Biochemist: What surface does this antibody Fv cover on its target, a DUF1496 domain-containing protein from Acinetobacter?

The target is: MMLGLIIFSPMAHAKNETWLAGTRYKGQLTIPMGNQTLLWKCNGSVCRVSGSFTHTLSLEACQALVKRTGPLRFFKNTQGKIWTYNSKELAECNKTAR

The starting design is: VH: QVQLVQSGAEVKKPGASVKVSCKAFGYTFTDHNNHWVRQAPGQGLEWVGWIYLGNGKTNYAQKFQGRVTMTRDTSISTAYMELSRLRSDDTAVYYCARPSEDKEALDIWGQGTMVTVSS VL: DIQMTQSPSSVSASVGDRVTIACRASESVFVLLNWYQQRPGKAPQLLIYAATFRESGVPSRFSGSGSGTDFTLTINSLQPEDFATYYCQQSFGKKPTFGGGTKLEIK

The two are predicted to dock like this:
């Protein structure tokens, strides 16, 4: 019986993500999302949040944010995922905007 | 103290490969992208690519696609950039840099590694 | 890819002068535009992020402005340590790109 070599790969798991949202809102926003609470820091040009997220971008998080900030100009992460003016996801998010 | 420390200068012949290392200190290595930026003598900054240190996902500038490989070893907090089929116009200082989590800007830079390609 | 055009490529100025450096993107980068300073023989350093925000420790004589495609870096009352090369960089797109640089030389 020949023993096969088993290659152990680390399991993929959620890593820290940073999301950025284009908005003129200024201040901090504490927004619940599922079992997490997101602390958005907004400087009048961009809102930022970091966390251990399971999604590269979240429509739920975007919708919760726009109810406080109004429509977003963009919503993106730090790993190349971007929702802009022409994205169906950003358009859907902004439908819930204040 | 937060810093990036790179491997020493390299002299290579055309057609060879070079592998530059970038060791991180003072922050959680796997939370960040690591960028590579080069600068030929007397020239401007040129983005080469990034690697996400958490899972090894890469994104390369088109110019380097097929010749560059970025890797990491999380056990020693070290990122690597390997450039193959070297040409004389690959002579440059190669920097590694860390983006901030919140700024989308390169806030920490290594000291640079001079790579000279000459026959 | 988003191309960044920087002007002028070089400028001569005296200590105490006001200098303005321009950066133009080939498409909107919104406010995600950064400025770096590089002194001779040194690695670049972050000066300005998100178009207008100074990095910690950056003197108030440095200011950034603009949004969309057109951006400026302004240095009020130049100091001897400000003679360096300045680069803009967009961080909006999937592949960040640098401007060609502006070398600021002492007159």
């Amino acid at each position: 019986m020949m023993l096969g070599l088993i290659i152990f790969s680390p399991m993929a798991h959620a890593k820290n993500e940073t999301w950025l949202a284009g908005t003129r809102y200024k201040g901090q926003l504490t927004i619940p999302m599922g079992n997490q609470t997101l602390l958005w820091k907004c400087n009048g040009s961009v809102c930022r949040v970091s966390g251990s997220f399971t999604h590269t971008l979240s429509l739920e998080a975007c919708q919760a944010l726009v109810k406080r900030t109004g429509p977003l100009r963009f919503f993106k992460n730090t790993q190349g995922k971007i929702w802009t003016y022409n994205s169906k996801e950003l358009a859907e998010c902004n439908k819930t905007a204040r | 103290q937060v810093q990036l420390v790179q491997s020493g200068a390299e002299v290579k012949k055309p057609g060879a490969s070079v592998k530059v290392s970038c060791k991180a200190f003072g922050y959680t290595f796997t939370d960040h992208n690591n960028h590579w930026v080069r600068q030929a003598p007397g020239q401007g900054l040129e983005w080469v690519g990034w690697i996400y240190l958490g899972n090894g996902k890469t994104n390369y500038a088109q110019k380097f696609q097929g010749r560059v490989t970025m890797t990491r070893d999380t056990s020693i907090s070290t990122a690597y950039m390997e450039l193959s089929r070297l040409r004389s116009d690959d002579t440059a200082v190669y920097y590694c840099a860390r983006p901030s989590e919140d700024k989308e800007a390169l806030d920490i830079w290594g000291q640079g590694t001079m790579v000279t390609v000459s026959s | 890819d988003i191309q960044m055009t920087q002007s002028p490529s070089s400028v001569s100025a005296s200590v105490g002068d006001r200098v303005t450096i321009a950066c133009r993107a080939s498409e909107s980068v919104f406010v995600l535009l950064n400025w770096y300073q590089q002194r001779p023989g040194k690695a670049p350093q972050l000066l300005i992020y998100a178009a207008t925000f100074r990095e910690s420790g950056v003197p108030s004589r440095f200011s950034g402005s603009g949004s969309g495609t057109d951006f400026t870096l302004t240095i009020n009352s130049l100091q001897p340590e400000d003679f360096a090369t300045y680069y803009c960089q967009q961080s909006f797109g999937k592949k960040p790109t640098f401007g060609g640089g502006t070398k600021l030389e002492i007159k």

Structural biologist: It covers a set of strands and their adjoining loops. VH meets target N16, R48, K76 and the loop bearing T78 and Q79, while VL lies over a patch around F74. Numbering runs sequentially along each chain. All structures and binding changes here are computed predictions, not measurements.

Biochemist: VH E104 touches target L20 and forms a salt bridge with K76, while VL F92 rests on target F74, K76, I82 and T84. Would VH E104H with VL F92Y likely compromise the binder's hold?

Structural biologist: Yes, likely severely. No reliable pose emerges. Losing the charge pair or burying a hydroxyl could each be responsible.

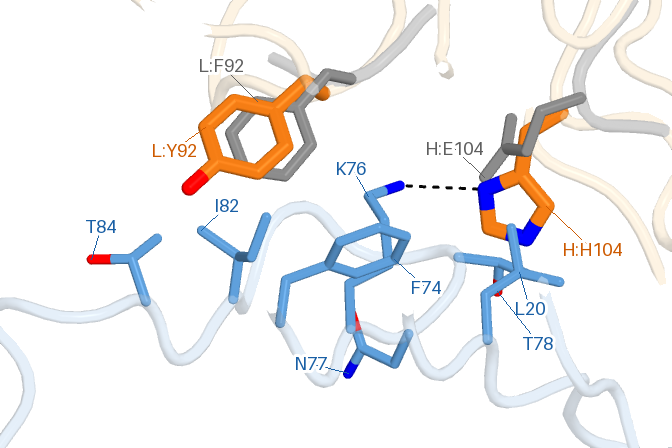
VL F92Y and VH E104H, with old side chains gray and new ones orange, near target L20, F74, K76 and I82 in blue. In every panel, a dashed line is a polar contact in that particular model; the discussion ignores those that don't recur across predictions.

Biochemist: VL V31 sits against target S45. So if I introduce VL V31L, does binding go down?

Structural biologist: Yes, predicted binding drops sharply, and the binder's placement becomes uncertain. Leucine reaches farther than valine, so space here may be tight.

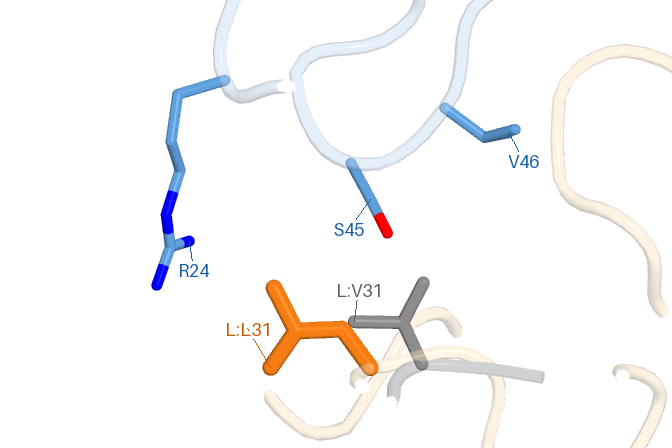
VL V31L beside target R24, S45 and V46.

Biochemist: VH D31 touches target N16 and hydrogen-bonds to it. How would binding shift with VH D31H?

Structural biologist: It would probably strengthen, so this becomes the working design. Histidine lies against N16 without the hydrogen bond, and VH Y52 loses contact with target K15. These contacts don't explain the gain.

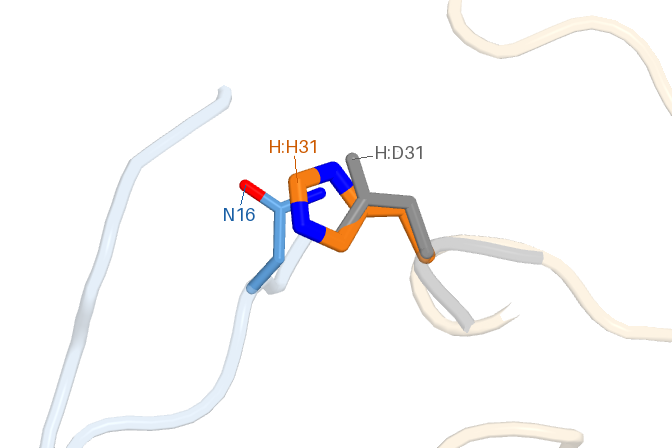
VH D31H beside target N16.

Biochemist: VH N55 has no consistent partner, and VL F30 leans on target R73 and F74. Would VH N55Q with VL F30S loosen the hold?

Structural biologist: Yes, probably by a lot, and there is no dependable pose to inspect. A small polar serine may suit that patch poorly, but I can't separate the two mutations.

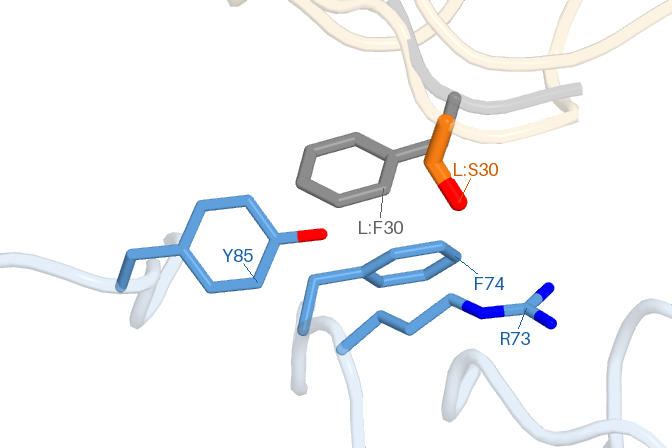
VL F30S near target R73, F74 and Y85.

Biochemist: VH Y52 now hydrogen-bonds to the target's N16 backbone and touches Q79. If I introduce VH Y52L, plus VL F30M beside target R73 and F74, does binding go down?

Structural biologist: Yes, it is predicted to fall steeply, leaving the pose unresolved. Leucine can't make tyrosine's side-chain hydrogen bond, which may matter, though the flexible methionine could contribute.

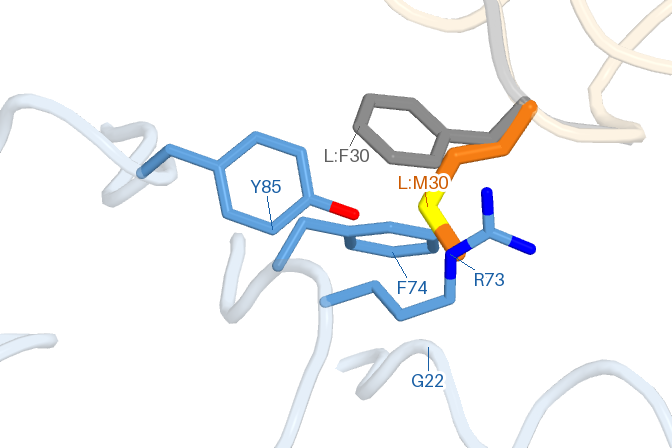
VL F30M, laid onto the earlier design's pose, near target G22, R73, F74 and Y85.

Biochemist: VH D102 lies against target R48. How would binding shift if VH D102G accompanied VH Y52L, which replaces the tyrosine at target N16 and Q79?

Structural biologist: It would likely weaken greatly, with no trustworthy pose. Glycine might make CDR-H3 too flexible. Y52L is also suspect, since both variants carrying it fare badly, but neither isolates it.

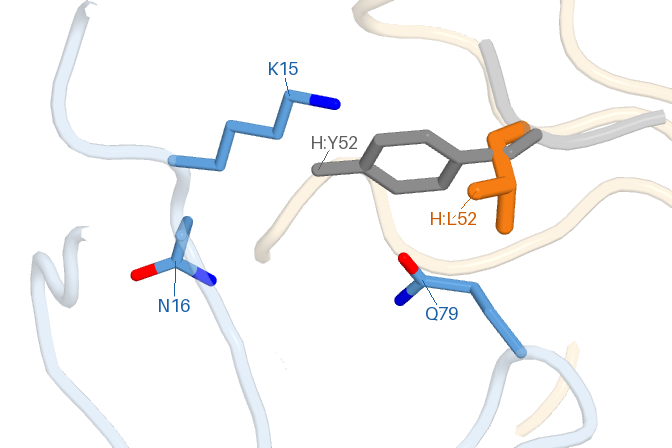
VH Y52L, laid onto the earlier design's pose, near target K15, N16 and Q79.

Biochemist: Would VH D102E alone, at that same contact with target R48, compromise the hold?

Structural biologist: Unlikely; the hold probably stays about the same. The longer acid still meets R48 and adds a hydrogen bond to target S50, apparently for little benefit. The working design is unchanged.

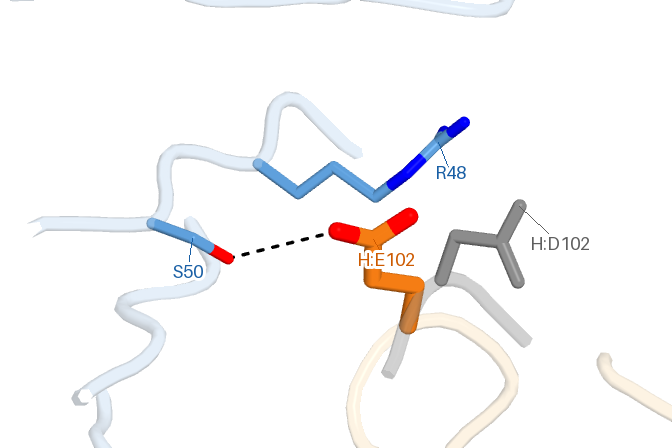
VH D102E beside target R48 and S50.

Biochemist: VL S91 only grazes target K76. If I introduce VL S91W, does binding go down?

Structural biologist: Yes, modelled binding drops. Tryptophan also just brushes K76, while VH N33 and K57 lose their hydrogen bonds to the target's T78 and Q79 backbone, and VH Y52 leaves Q79. The bulk may nudge VH off that loop.

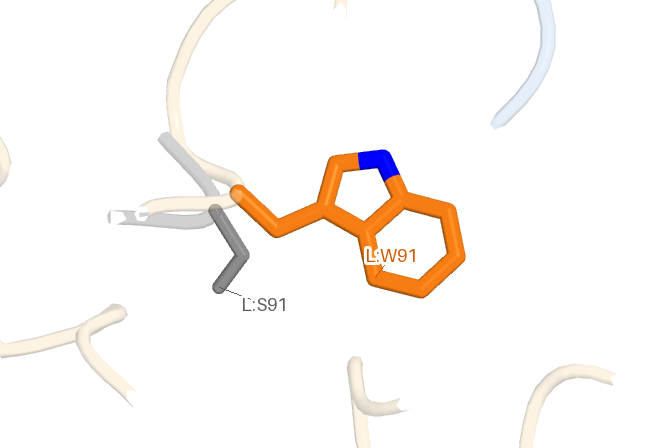
VL S91W, with no target residue close enough to be drawn.

Biochemist: Returning to the tyrosine against target N16 and Q79, how would binding shift with VH Y52N?

Structural biologist: It would probably not shift much, so we don't take it. Asparagine touches and hydrogen-bonds to Q79, and VH N33 gains a bond to Q79 too. Those polar contacts may make up for the missing ring.

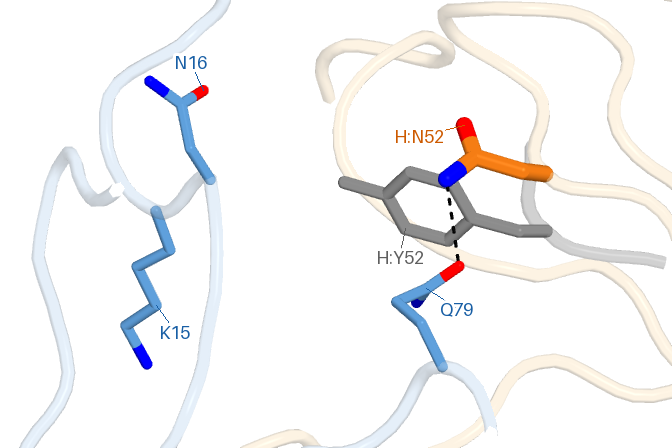
VH Y52N near target K15, N16 and Q79.

Biochemist: Would VH Y52Q at that site, with VL V31Y at the contact with target S45, compromise the hold?

Structural biologist: Yes, likely drastically, and the binder can't be placed with confidence. Tyrosine may crowd VL 31, as leucine seems to, so glutamine's own effect is unknown.

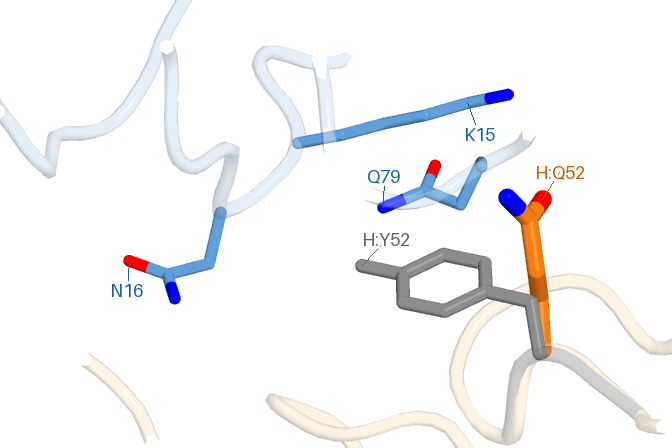
VH Y52Q, laid onto the earlier design's pose, near target K15, N16 and Q79.

Biochemist: VH H31 rests on target N16, and VL F30 on target R73 and F74. If I introduce VH H31N and VL F30W, does binding go down?

Structural biologist: Yes, it is expected to drop. Asparagine only skims target K15 and N16. Tryptophan keeps phenylalanine's partners and adds target G22 and a hydrogen bond to the S45 backbone. Elsewhere VH gains contacts, but VL F53 loses target N43 and VL F92 loses target K76. The losses may outweigh the additions.

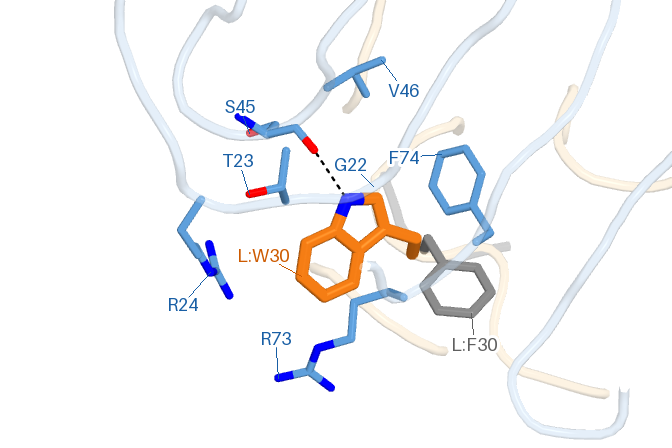
VL F30W among target G22, S45, R73 and F74.

Biochemist: How would binding shift with VH Y52G and VL F30M, removing one ring from target N16 and Q79 and another from R73 and F74?

Structural biologist: It would likely weaken a great deal, with no settled pose. Glycine offers Q79 no side chain, which is a plausible cost, although methionine's share remains unclear.

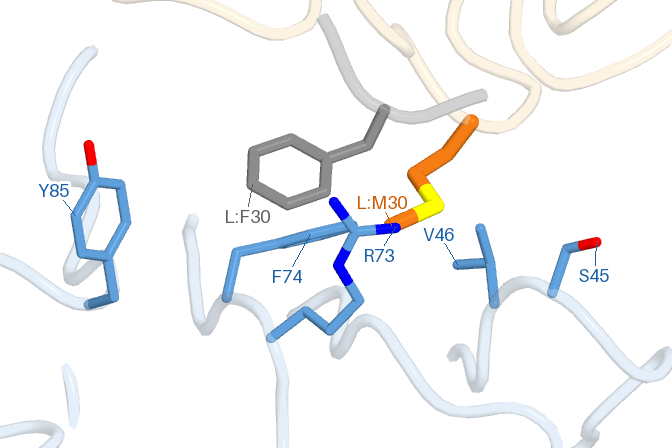
VL F30M near target S45, R73, F74 and Y85.

Biochemist: VH K103 makes no lasting contact with the target. Would VH K103E compromise the hold?

Structural biologist: Unlikely; the hold would probably tighten, and the working design takes it on. Glutamate lightly touches target L20, N43, V46 and R48. VH N33 gains a hydrogen bond to target Q79, and VH E104 reaches target T78. Removing a positive charge near R48 may relieve repulsion.

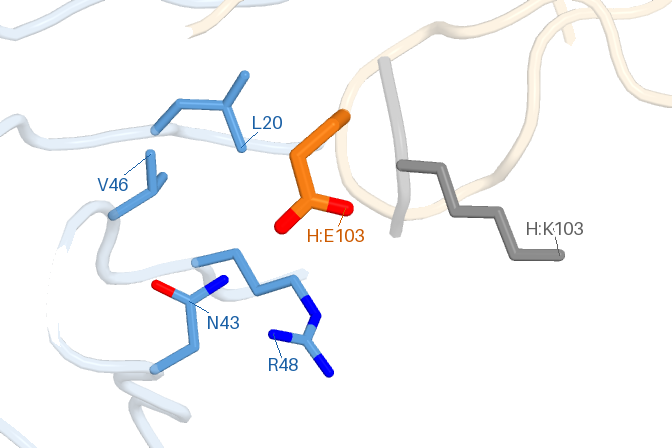
VH K103E near target L20, N43, V46 and R48.

Biochemist: VH Y52 still meets target N16 and Q79, and VH D102 now forms a salt bridge with target R48. If I introduce VH Y52H and D102E, does binding go down?

Structural biologist: No, predicted binding goes up, and both carry forward. Histidine lies against Q79, glutamate keeps the salt bridge, and VH N55 replaces VH N33 in bonding to Q79. D102E is neutral alone in an earlier background, which hints that the smaller ring helps without establishing it.

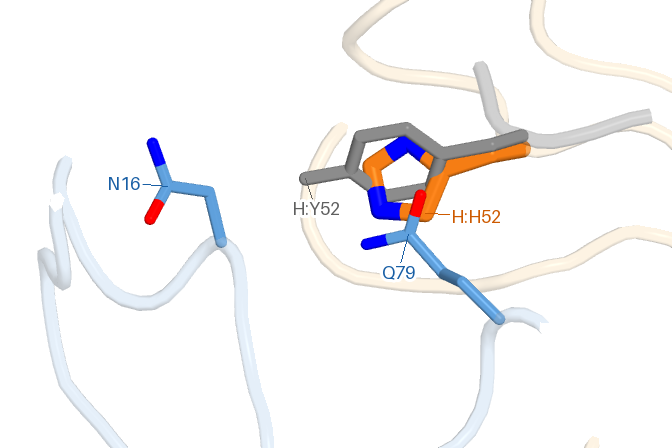
VH Y52H beside target N16 and Q79.

Biochemist: VL F30 covers target R73 and F74, and VL F53 touches target N43. How would binding shift with VL F30A and F53H?

Structural biologist: It would probably stay about level, so the working design stands. Alanine keeps only F74, histidine keeps N43 and hydrogen-bonds to target S45, and VL F92 loses target K76. Perhaps the ring at VL 30 is dispensable, or the new bond compensates.

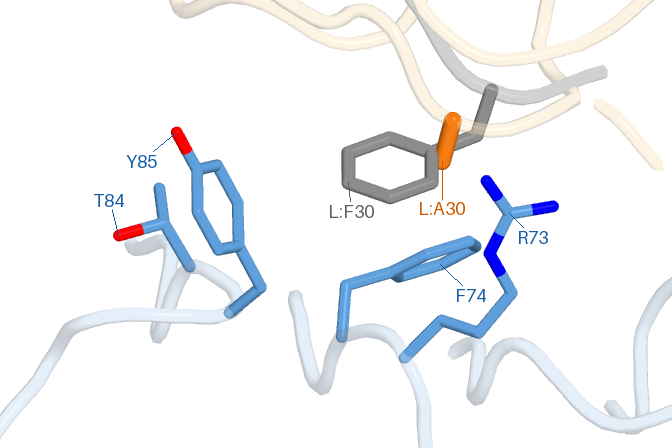
VL F30A near target R73, F74, T84 and Y85.

Biochemist: VH H32 has no regular target partner, while VH E103 now rests on target T18 and T78. Would VH H32N with E103L compromise the hold?

Structural biologist: Unlikely; it would probably tighten, and both join the working design. Asparagine also lacks a steady partner, while leucine settles against target V46. That hydrophobic contact may help, and VH 103 evidently needn't be acidic, but H32N could contribute indirectly.

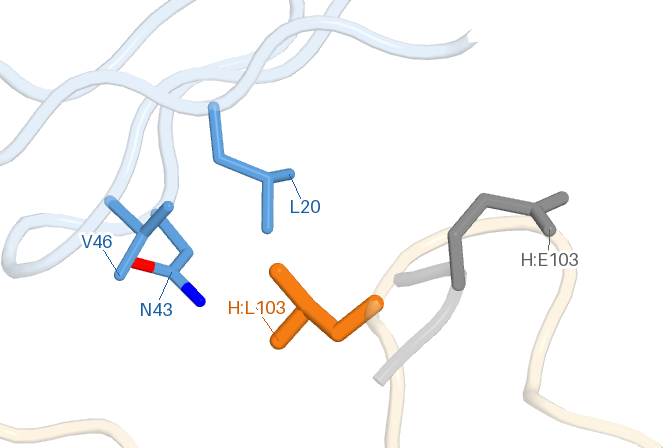
VH E103L, with the old binder laid onto the new pose, near target L20, N43 and V46.

Biochemist: VL L32 nestles against target F74 and K76. If I introduce VL L32Y, does binding go down?

Structural biologist: Yes, computed binding plunges, and no convincing pose remains. Tyrosine is probably too large or too polar for that space.

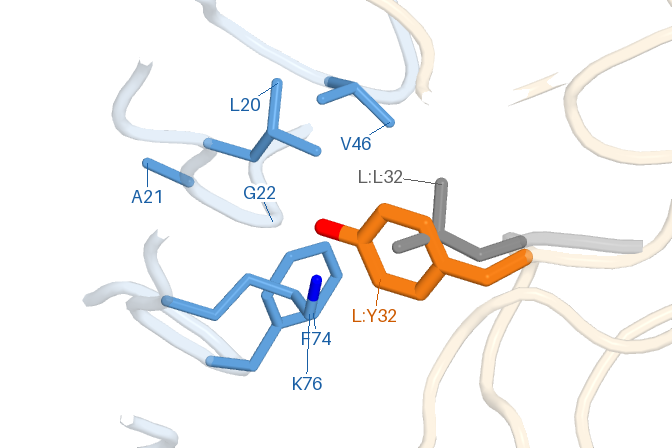
VL L32Y, laid onto the earlier design's pose, near target L20, V46, F74 and K76.

Biochemist: How would binding shift with VL L32I, at the same contact with target F74 and K76?

Structural biologist: It would likely weaken, so leucine stays. Isoleucine keeps F74 but loses K76, although the VH E101 backbone gains a hydrogen bond to target R48. The two side chains are the same size, so shape seems to matter.

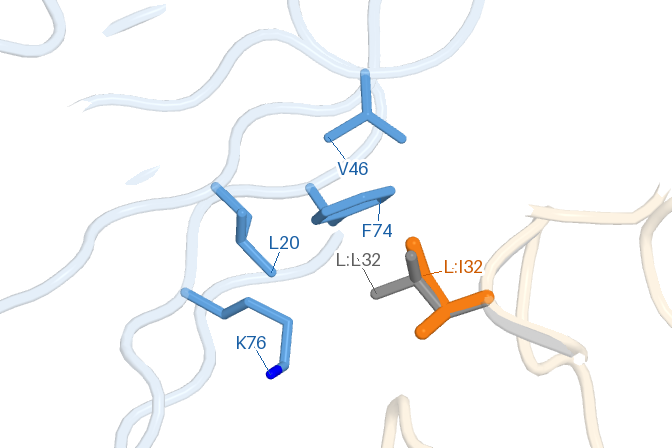
VL L32I near target L20, V46, F74 and K76.

Biochemist: Which design ranks highest overall?

Structural biologist: The one carrying VH D31H, H32N, Y52H, D102E and K103L relative to the start, with VL unchanged. It is predicted to bind far better than the starting design, with a confidently modelled interface.

Its sequence is: VH: QVQLVQSGAEVKKPGASVKVSCKAFGYTFTHNNNHWVRQAPGQGLEWVGWIHLGNGKTNYAQKFQGRVTMTRDTSISTAYMELSRLRSDDTAVYYCARPSEELEALDIWGQGTMVTVSS VL: DIQMTQSPSSVSASVGDRVTIACRASESVFVLLNWYQQRPGKAPQLLIYAATFRESGVPSRFSGSGSGTDFTLTINSLQPEDFATYYCQQSFGKKPTFGGGTKLEIK

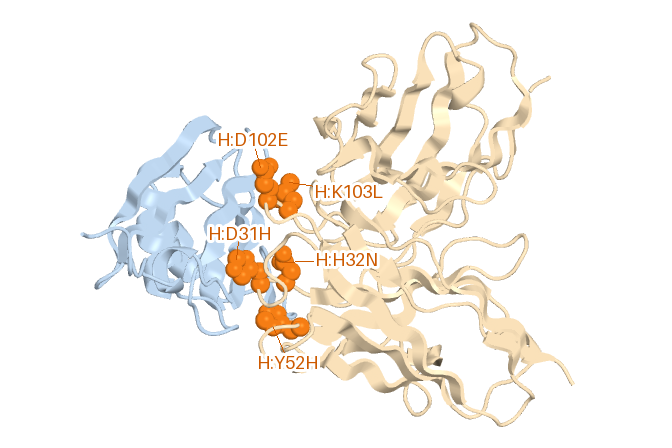
The whole final complex, with the target pale blue, the binder pale orange and side chains that differ from the start as orange spheres.

Biochemist: So what does this target want from a binder?

Structural biologist: The predictions favor acids facing its basic residues, with VH E102 at target R48 and VH E104 at target K76. Between them, VH 103 does best as leucine against target V46, at least alongside VH N32. They also favor histidine at VH 31, near target K15 and N16, and hydrogen-bonding side chains around target T78 and Q79, supplied by VH N33, H52, N55 and K57, with VH W50 packed alongside.

In VL, they favor closely fitted hydrophobic side chains: V31 at target S45, and L32 and F92 around target F74. VL F30 joins that patch, though alanine is tolerated together with VL F53H.

They argue against lysine at VH 103, extra bulk at VL 31, 32 or 91, and isoleucine at VL 32. Leucine, glycine or glutamine at VH 52, and VH E104H with VL F92Y, also look risky, though that evidence comes only from paired mutations.